The target is a bacterial replication initiation protein, a type of protein that helps start DNA copying. Its site combines helices with an exposed strand edge.

Target sequence: MKKQTYIVQSNQVVLSKICLSNIYQQRLLNAFIDSISPFLKGKIAQVKDLNDGIHFKEEVEFASTINQAVLFTYRLADIEPNHQNYKRLMAAADKLLTTVISVTSTEGGVFKSPLLQSCHLDPGGSTFQVKISTEAFQFLSDLSKGYSMKSFKTSLHLKTIYSACIYELLCKWRNKNQFQIDVDEIMFISNAPNSYSTNDFKKRVLDAAKKELDASEFADLSFTYEDIKVGRSIKSFKIFIKRTNKDTLETNKLIKQASPRHDFDKEIIDFLNRNDINFNGANRELFKEFFKLNGTNNGLDELEKMKDSAMRNSRNSPQAYMIGAVKKNIIDTLEKREQKAQDELNKKRNSGTKNVQTDILTQLAQQKSGNY

Starting minibinder, 65 residues: MEELIKRFKAESKPVQEEIREVNRKEGIETPDDDTIVLGPKNTDLVAAYFDMRSEFLRELREERR

The two are predicted to dock like this:
């Protein structure tokens, strides 16, 4: 079977309500995402500062003085390959011209912008141009909340907007196998009518999406779900993600490489990769605590010393030696801080005698060394 | 603020011109304004432009602390 073509999408797009009411609007949005996807793949490959976020005060000031937009050009056939009715495509473009994105900045303010600034169908009817503001482009390309991979073929062949919305959500959480989501939130994300009861939503959106994904020749994901009740009412769904035999190794590799990347500075990622240190849940949390305590610069200095010692002295595995040394450093550092805090309390006379870091030390002491 | 923006415009001009040149070679119309035309063959150049823009925005935030 041919390898799936995957496109990269900012999680901002998945998590925000872009009020799409039909599949033609979704096709147009997917064309923009496909055009941006190589840019995002390049950004991810460079291990750029993915956690910088959106800073709209400065962005608006820059935009007001620089006067910029981003332009995309498409062949009409690439957007509507079946050519059933270009009127539907143009009506979808009209609706997207009135679509507003809402973006919460890192500072907590809200920015609102049209998704599209303008669009133009060339007089020959063969090309379609879309202009977006730099702010909308920053929204579509913001990786501070992560990204997801979606199958281009799956997205192209979904027939209902509800299936498309649910598929987007599955792509966001694909490497977690399951997630829980409030009824109000999933109804909001899927743009379900306000008149739907929870049972209407289950039947017309969830069950319909599952049926379409299960029947698809291309779908790399499907799902099952359970009701989660509080009292007598359904308050949330637990969604269990099913990977199909159409899922590819490239998608799994990209998801694993990128999933924890904005937890750490580039220098740290480069060090760990050069030394083949695997990120599992325990190792990832261990290194997070280590760098929290030591800082990036001091932590890298310590890790280099640990690497040198591991290369000289390990009996079995330099990685296992280094994990042990990192655990010891955390314990030693916390013990030094507790002693300093006790000394300050003694100066105040009759002040607290309790170890304020006891929960961390207890957790580390309870970990089995066999797992690292 | 005006000095930082002047510097950004001067430093970003070469990469913006290169983006336009790649687009011209691809047969994509090149507007006379400062619109960035994203294409399949200029993604590295567009990334470089937006990286530069992000650095200048970061510098602006630091100066205002």
């Amino acid at each position: 079977m041919k390898k799936q073509t995957y496109i990269v999408q900012s999680n901002q797009v998945v998590l925000s309500k872009i009020c799409l009411s039909n599949i033609y609007q979704q096709r147009l949005l997917n064309a923009f995402i496909d055009s941006i996807s190589p840019f995002l793949k390049g950004k991810i490959a460079q291990v750029k500062d993915l956690n910088d976020g959106i800073h709209f005060k400065e962005e608006v000031e820059f935009a007001s003085t620089i006067n910029q937009a981003v332009l995309f050009t498409y062949r009409l056939a690439d957007i509507e390959p079946n050519h059933q009715n270009y009127k539907r495509l143009m009506a979808a473009a009209d609706k997207l011209l009135t679509t507003v994105i809402s973006v919460t900045s890192t500072e907590g303010g809200v920015f609102k912008s049209p998704l599209l600034q303008s669009c133009h169908l060339d007089p020959g009817g063969s090309t379609f141009q879309v202009k977006i503001s730099t702010e909308a482009f920053q929204f579509l390309s913001d990786l501070s909340k992560g990204y997801s991979m979606k199958s281009f073929k799956t997205s192209l062949h979904l027939k209902t907007i509800y299936s498309a919305c649910i598929y987007e959500l599955l792509c966001k959480w694909r490497n977690k196998n399951q997630f829980q989501i409030d009824v109000d939130e999933i109804m909001f994300i899927s743009n379900a009518p306000n008149s739907y009861s929870t049972n209407d939503f289950k039947k017309r959106v969830l069950d319909a999406a599952k049926k379409e994904l299960d029947a698809s020749e291309f779908a790399d994901l499907s799902f099952t779900y359970e009701d989660i009740k509080v009292g007598r009412s359904i308050k949330s769904f637990k969604i269990f993600i099913k990977r199909t035999n159409k899922d590819t190794l490239e998608t799994n590799k990209l998801i694993k490489q990128a999933s924890p990347r904005h937890d750490f500075d580039k220098e740290i990622i480069d060090f760990l990769n050069r030394n083949d240190i695997n990120f599992n849940g325990a190792n990832r949390e261990l290194f997070k605590e280590f760098f929290k305590l030591n800082g990036t610069n001091n932590g890298l200095d310590e890790l280099e010393k640990m690497k040198d010692s591991a290369m000289r002295n390990s009996r079995n595995s330099p990685q296992a030696y280094m994990i042990g040394a990192v655990k010891k450093n955390i314990i030693d550092t916390l013990e030094k801080r507790e002693q300093k805090a006790q000394d300050e309390l003694n100066k105040k006379r009759n002040s607290g005698t309790k170890n304020v870091q006891t929960d961390i030390l207890t957790q580390l002491a309870q970990q089995k060394s066999g797992n690292y | 603020m005006e000095e930082l923006i002047k510097r950004f415009k001067a430093e970003s001009k070469p990469v913006q011109e290169e983006i336009r040149e790649v687009n011209r070679k691809e047969g994509i119309e090149t507007p006379d304004d400062d619109t960035i035309v994203l294409g399949p063959k200029n993604t590295d150049l567009v990334a470089a432009y937006f990286d530069m823009r992000s650095e200048f925005l970061r510098e602006l935030r630091e100066e205002r602390r």

The binder's strand pairs with target A69 and L71. Its two helices meet a hydrophobic surface that includes target F39, F62 and I66, bordered by acidic D52, E58, E59 and E61. All structures and outcomes here come from model predictions rather than experiments. Changes always name binder residues, and each candidate is compared with the parent sequence, the best design up to that point.

What does I36F/F56L do to the starting design? The prediction stays about level, and the parent sequence is kept. Binder residue 36 hydrogen-bonds to target A69 and L71 through its backbone, which phenylalanine does just as isoleucine did. At binder position 56, leucine preserves the hydrophobic contact with target F62.

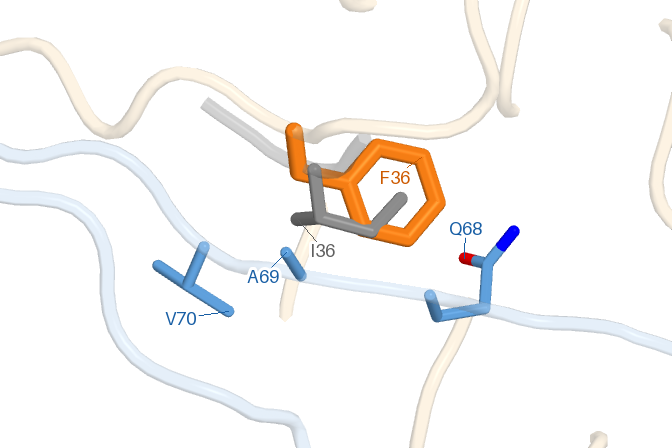
I36F is shown near target Q68, A69 and V70, with the old side chain gray, the new one orange and target residues blue. Only one of the repeated predictions is pictured each time, with dashes for its possible hydrogen bonds; some don't hold up in repeat predictions, and the text doesn't count them.

How does F56N/R61F fare? Expected affinity is essentially unchanged, so neither change is adopted. Binder N56 only grazes target F62. Binder F61 gives up arginine's salt bridge to target D52, but stays against H55 and E58 and reaches E107. New contacts from binder P31 to target L71 and binder D34 to target A69 may offset the losses.

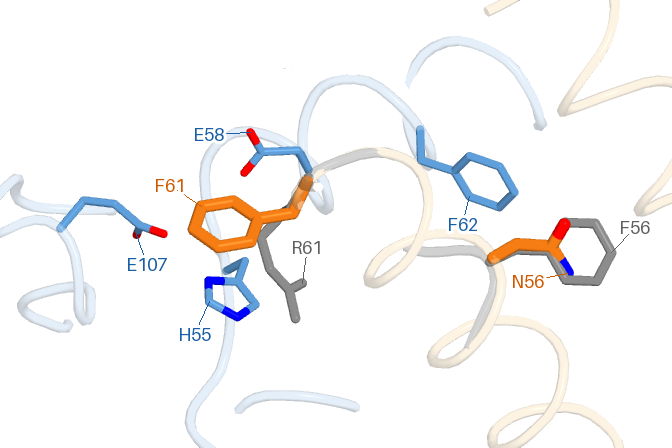
R61F and F56N appear with target H55, E58, F62 and E107, the old binder overlaid on the new pose.

What follows from R53W/R58E? This candidate comes out behind in the prediction. In the parent sequence, binder R53 forms a salt bridge with target E59 and rests on F62, while binder R58 pairs with target D49 and D52. The candidate cannot be placed reliably, so its contacts are unknown. Losing positive charge beside an acidic surface is a plausible cause.

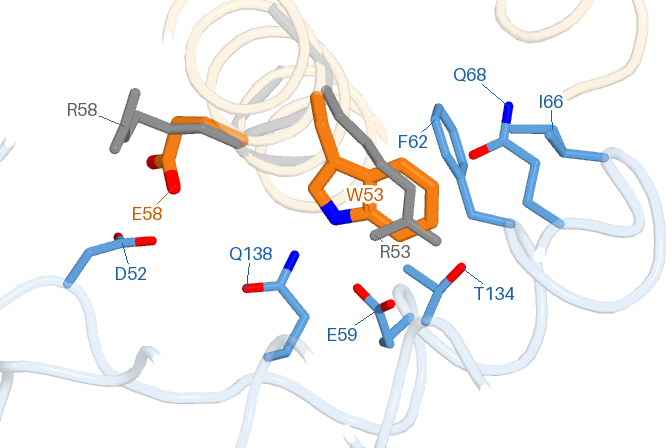
R53W and R58E are overlaid on the earlier pose, near target D52, E59, F62, I66 and Q68.

How does D34N/L38Y compare? The modelled interaction gets much stronger, and this becomes the parent sequence. Binder L38 touched target I36 and F72. In a shifted pose, tyrosine also reaches target S35, V70 and F137, and its backbone pairs with T73 as well as L71. Binder N34 settles against target N67 and bonds to the A69 backbone, where aspartate made only glancing contact. Fuller aromatic packing and longer strand pairing probably help, though neither change is tested alone.

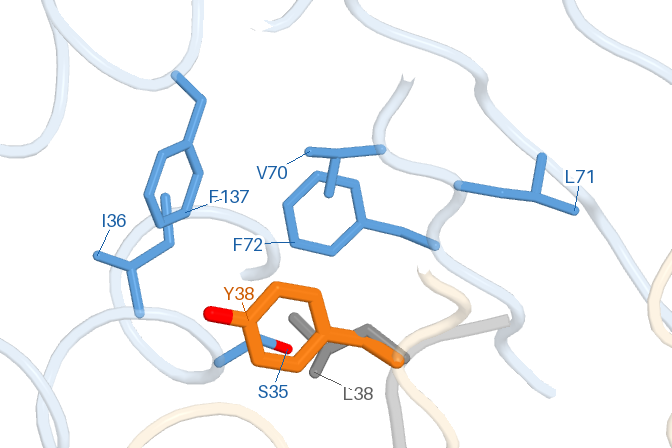
L38Y is shown among target S35, I36, V70, L71, F72 and F137.

What is the effect of N34T/R53Y? It is expected to reduce affinity sharply. No dependable pose emerges to show what becomes of binder residue 34's contacts with target N67 and A69. Tyrosine cannot reproduce the salt bridge from binder R53 to target E59. Both candidates with an aromatic residue here lose a reliable pose, suggesting that the arginine matters, although each carries another change.

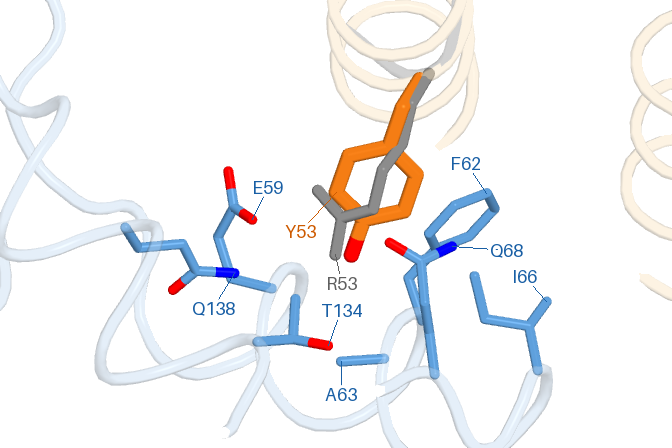
R53Y is overlaid on the earlier pose, near target E59, F62, A63, I66 and Q68.

Where does I28L/E62D land? It falls behind in the prediction. Binder loop residue 28 touches target T73 as either isoleucine or leucine, and binder residue 62, in the second helix, has no lasting target contact in either form. The pose moves, but these contacts do not explain the loss.

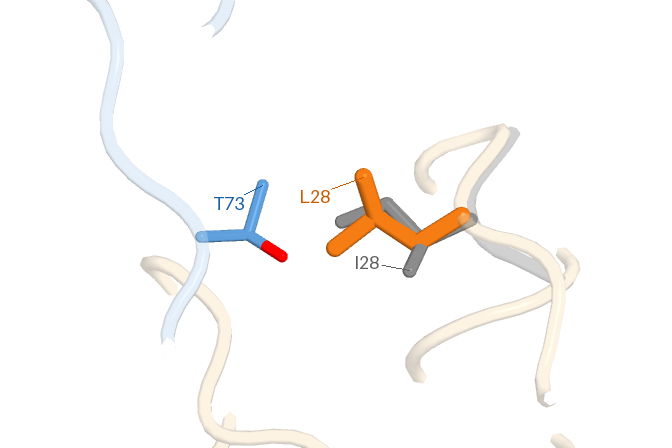
I28L appears beside target T73, the old binder overlaid on the new pose.

What happens with I36V/Y49M? The modelled interaction gets weaker. Binder V36 retains the strand's backbone bonds. In the second helix, binder Y49 lay against target Q68 and hydrogen-bonded to it, whereas methionine lacks the hydroxyl and hardly reaches Q68. That loss is a likely contributor, although the pose also shifts.

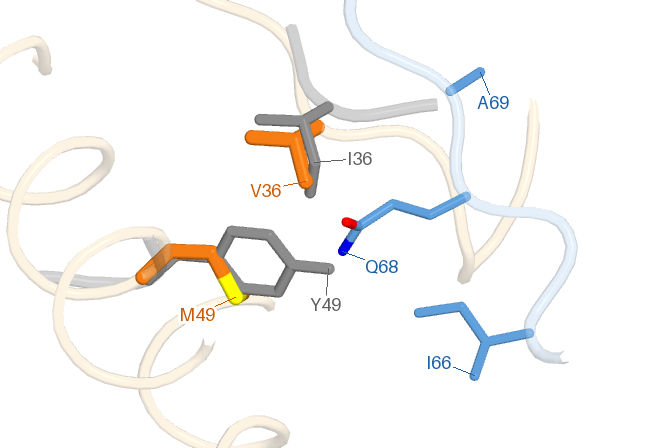
I36V and Y49M are shown with target I66, Q68 and A69.

What does D51E/L57R do in the second helix? It comes out ahead in the prediction, and both changes enter the parent sequence. Binder L57 lay against target E58, E59 and F62; arginine stays on F62 and forms salt bridges with both glutamates. Binder residue 51 touches target F39 before and after. Charge pairing may help, but so may the longer acid at 51 or the shifted pose, which rearranges contacts around target N67 and Q68.

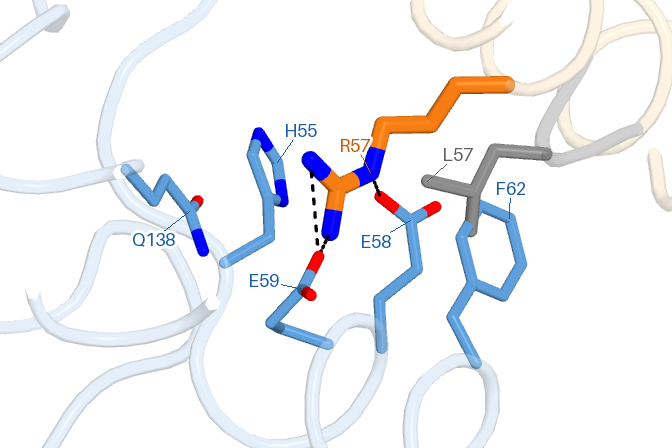
L57R is shown with target H55, E58, E59, F62 and Q138.

How does I5M/R57H fare? The pair is expected to reduce affinity. Binder H57 still touches target E58 and F62, but histidine is mostly uncharged and the salt bridges disappear. In the first helix, binder residue 5 trades target T65 for F62 and I66. The pose moves and binder F50 leaves target V70, so several losses could contribute.

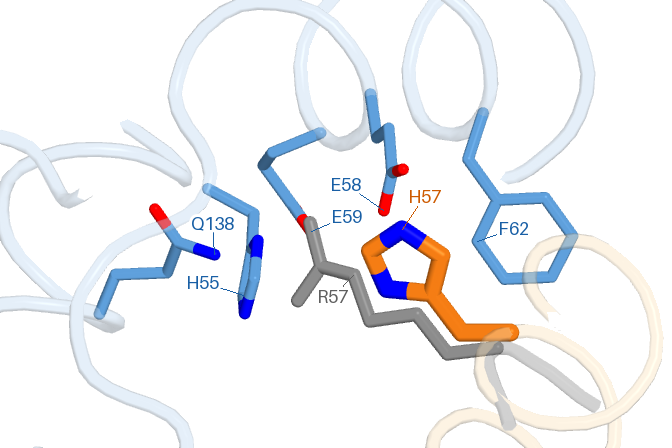
R57H is shown with target H55, E58, E59, F62 and Q138.

What comes of E51N/E55Q? A weaker modelled interaction results. Binder N51 remains against target F39, while binder residue 55 loses its faint contact with target K48. Binder F50 again parts from target V70 as the pose shifts. Removing negative charge may be unfavorable here, but the direct contacts explain little.

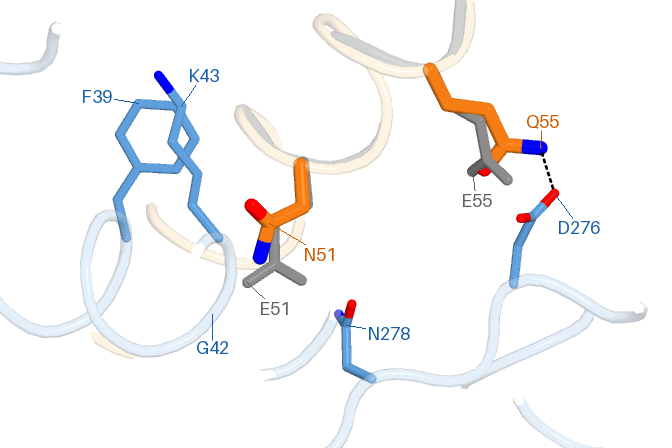
E51N and E55Q appear with target F39, G42, K43, D276 and N278, the old binder overlaid on the new pose.

How does A10E/R57A compare? It is expected to enhance affinity and becomes the parent sequence. Binder A57 gives up the salt bridges to target E58 and E59 yet sits against E59 and F62. Binder residue 10 makes no steady target contact either way. Elsewhere, binder F8 regains target F62, and binder N34 bonds to the backbone of target I66 and N67 in place of Q68. A small residue at 57 may let the helices seat better, though an indirect effect of A10E remains possible.

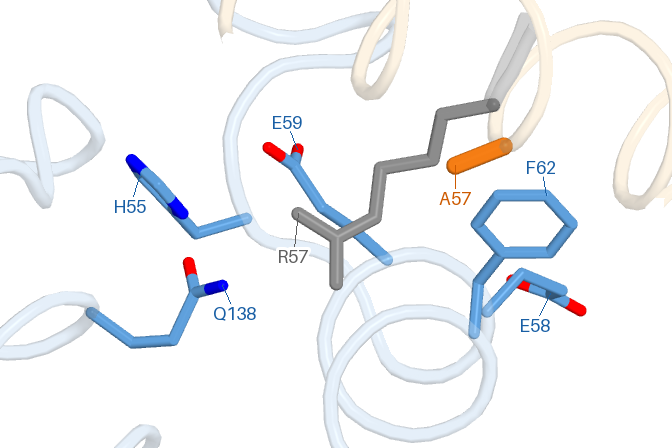
R57A is shown with target H55, E58, E59, F62 and Q138.

Where does F56H/A57R land? It comes out behind in the prediction. Binder R57 forms salt bridges with target D52 and E59, but binder H56 only brushes target F62, where phenylalanine rested. In the shifted pose, binder M1 and I5 also lose that target ring. Added charge pairs apparently do not make up for thinner hydrophobic cover.

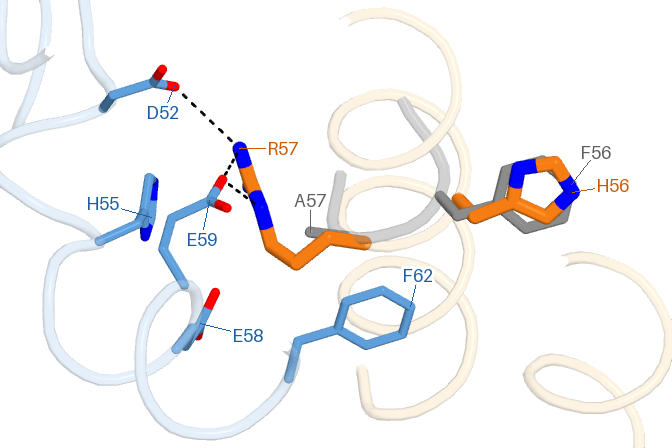
A57R and F56H are shown with target D52, H55, E58, E59 and F62.

What is the effect of E51K/R64M? The modelled interaction weakens. In the parent sequence, binder E51 lies on target F39 and now pairs with R261, while binder R64 pairs with target E61. Both salt bridges vanish: lysine merely skims target F39 and Q46, and methionine finds no stable partner. Either loss of complementary charge could be responsible.

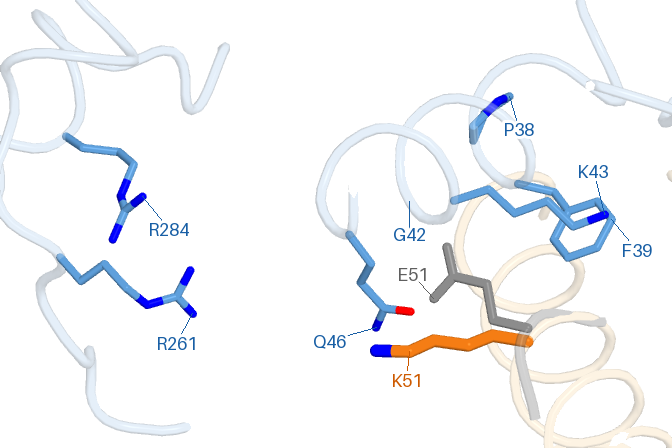
E51K is shown with target P38, F39, G42, K43, Q46, R261 and R284.

What happens with F8I/S54Y? The prediction is about the same, and the parent sequence stands. Binder Y54 exchanges serine's hydrogen bond to target E59 for contact with target K43, I54, F56 and E59. The smaller binder I8 keeps target F62 but loses I66, and binder R53 trades target F62 for a hydrogen bond to Q68. Gains and losses may cancel.

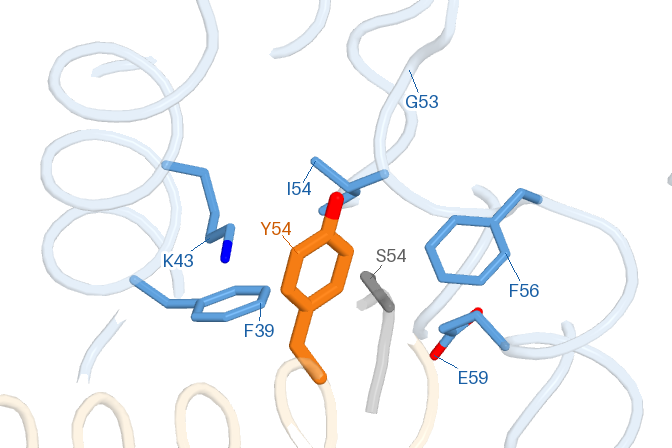
S54Y is shown with target F39, K43, G53, I54, F56 and E59.

How does Y38N/A57F fare? It comes out far behind in the prediction. Binder N38 keeps its backbone bonds and its contact with target F72, but loses S35 and V70. Binder F57 adds target A63, while the pose shifts, binder F8 leaves target F62, and binder N34 loses its bonds to target I66 and N67. Removing the ring at 38 probably hurts, and bulk at 57 may add to the damage.

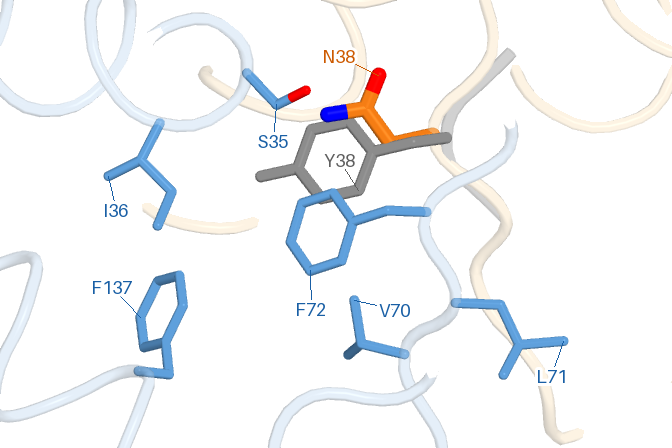
Y38N is shown among target S35, I36, V70, L71, F72 and F137.

What follows from F56Q/L60V? Expected affinity drops. Binder Q56 still meets target F62, though with a polar side chain, and binder residue 60 moves from target E58 to F62. Binder M1 loses target E61 and F62, and binder F8 loses target I66. Since asparagine at 56 was tolerated in an earlier parent sequence, disturbed packing of the two helices seems a better explanation than polarity alone.

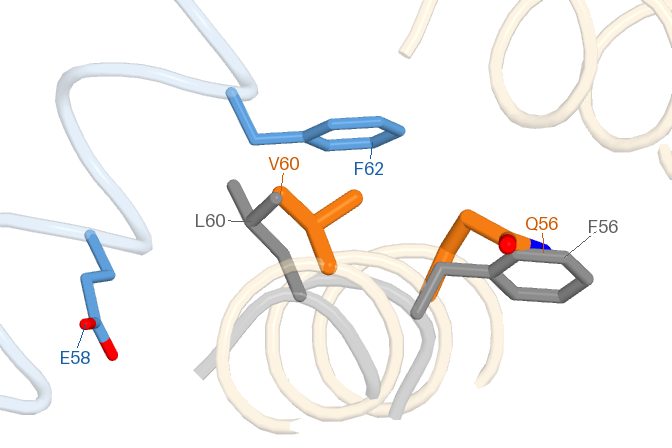
F56Q and L60V are shown with target E58 and F62.

The best design overall carries A10E/D34N/L38Y/D51E/L57A. It comes out far ahead of the start in the prediction, with a confidently modelled interface.

Its sequence is: MEELIKRFKEESKPVQEEIREVNRKEGIETPDDNTIVYGPKNTDLVAAYFEMRSEFARELREERR

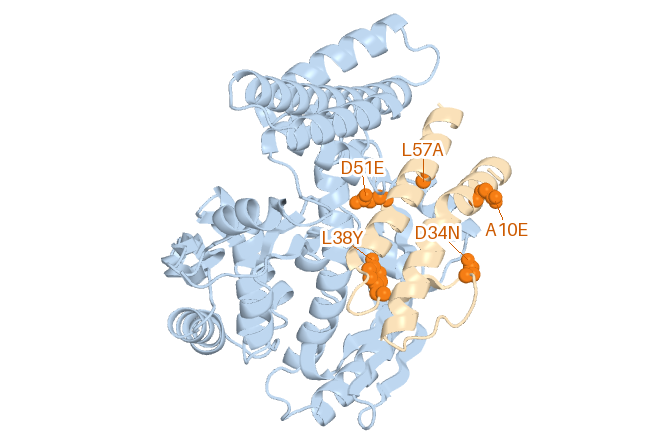
The final complex shows the target in pale blue and the binder in pale orange, with side chains that differ from the start as orange spheres.

The predictions favor a binder whose residues 34 to 38 pair, backbone to backbone, with target A69, L71 and T73. Asparagine suits binder position 34, and tyrosine at 38 spreads over target S35, V70 and F72. They also favor hydrophobic cover of target F62 and I66 by binder I5 and F8, helped at F62 by binder F56. Binder F50 lies against target F39 and F137, and binder Y49 supplies a hydrogen bond to target Q68.

Around this core, the favored pattern is glutamate at binder position 51 facing target R261, arginine at binder 53 along the hydrophobic patch, a small residue at binder 57, and arginine at binder 64 facing target E61. Because the changes come in pairs, these preferences are inferences. The predictions argue against a small polar residue at binder 38, aromatics at 53, removing the acid at 51, and gaining salt bridges at the expense of packing around target F62.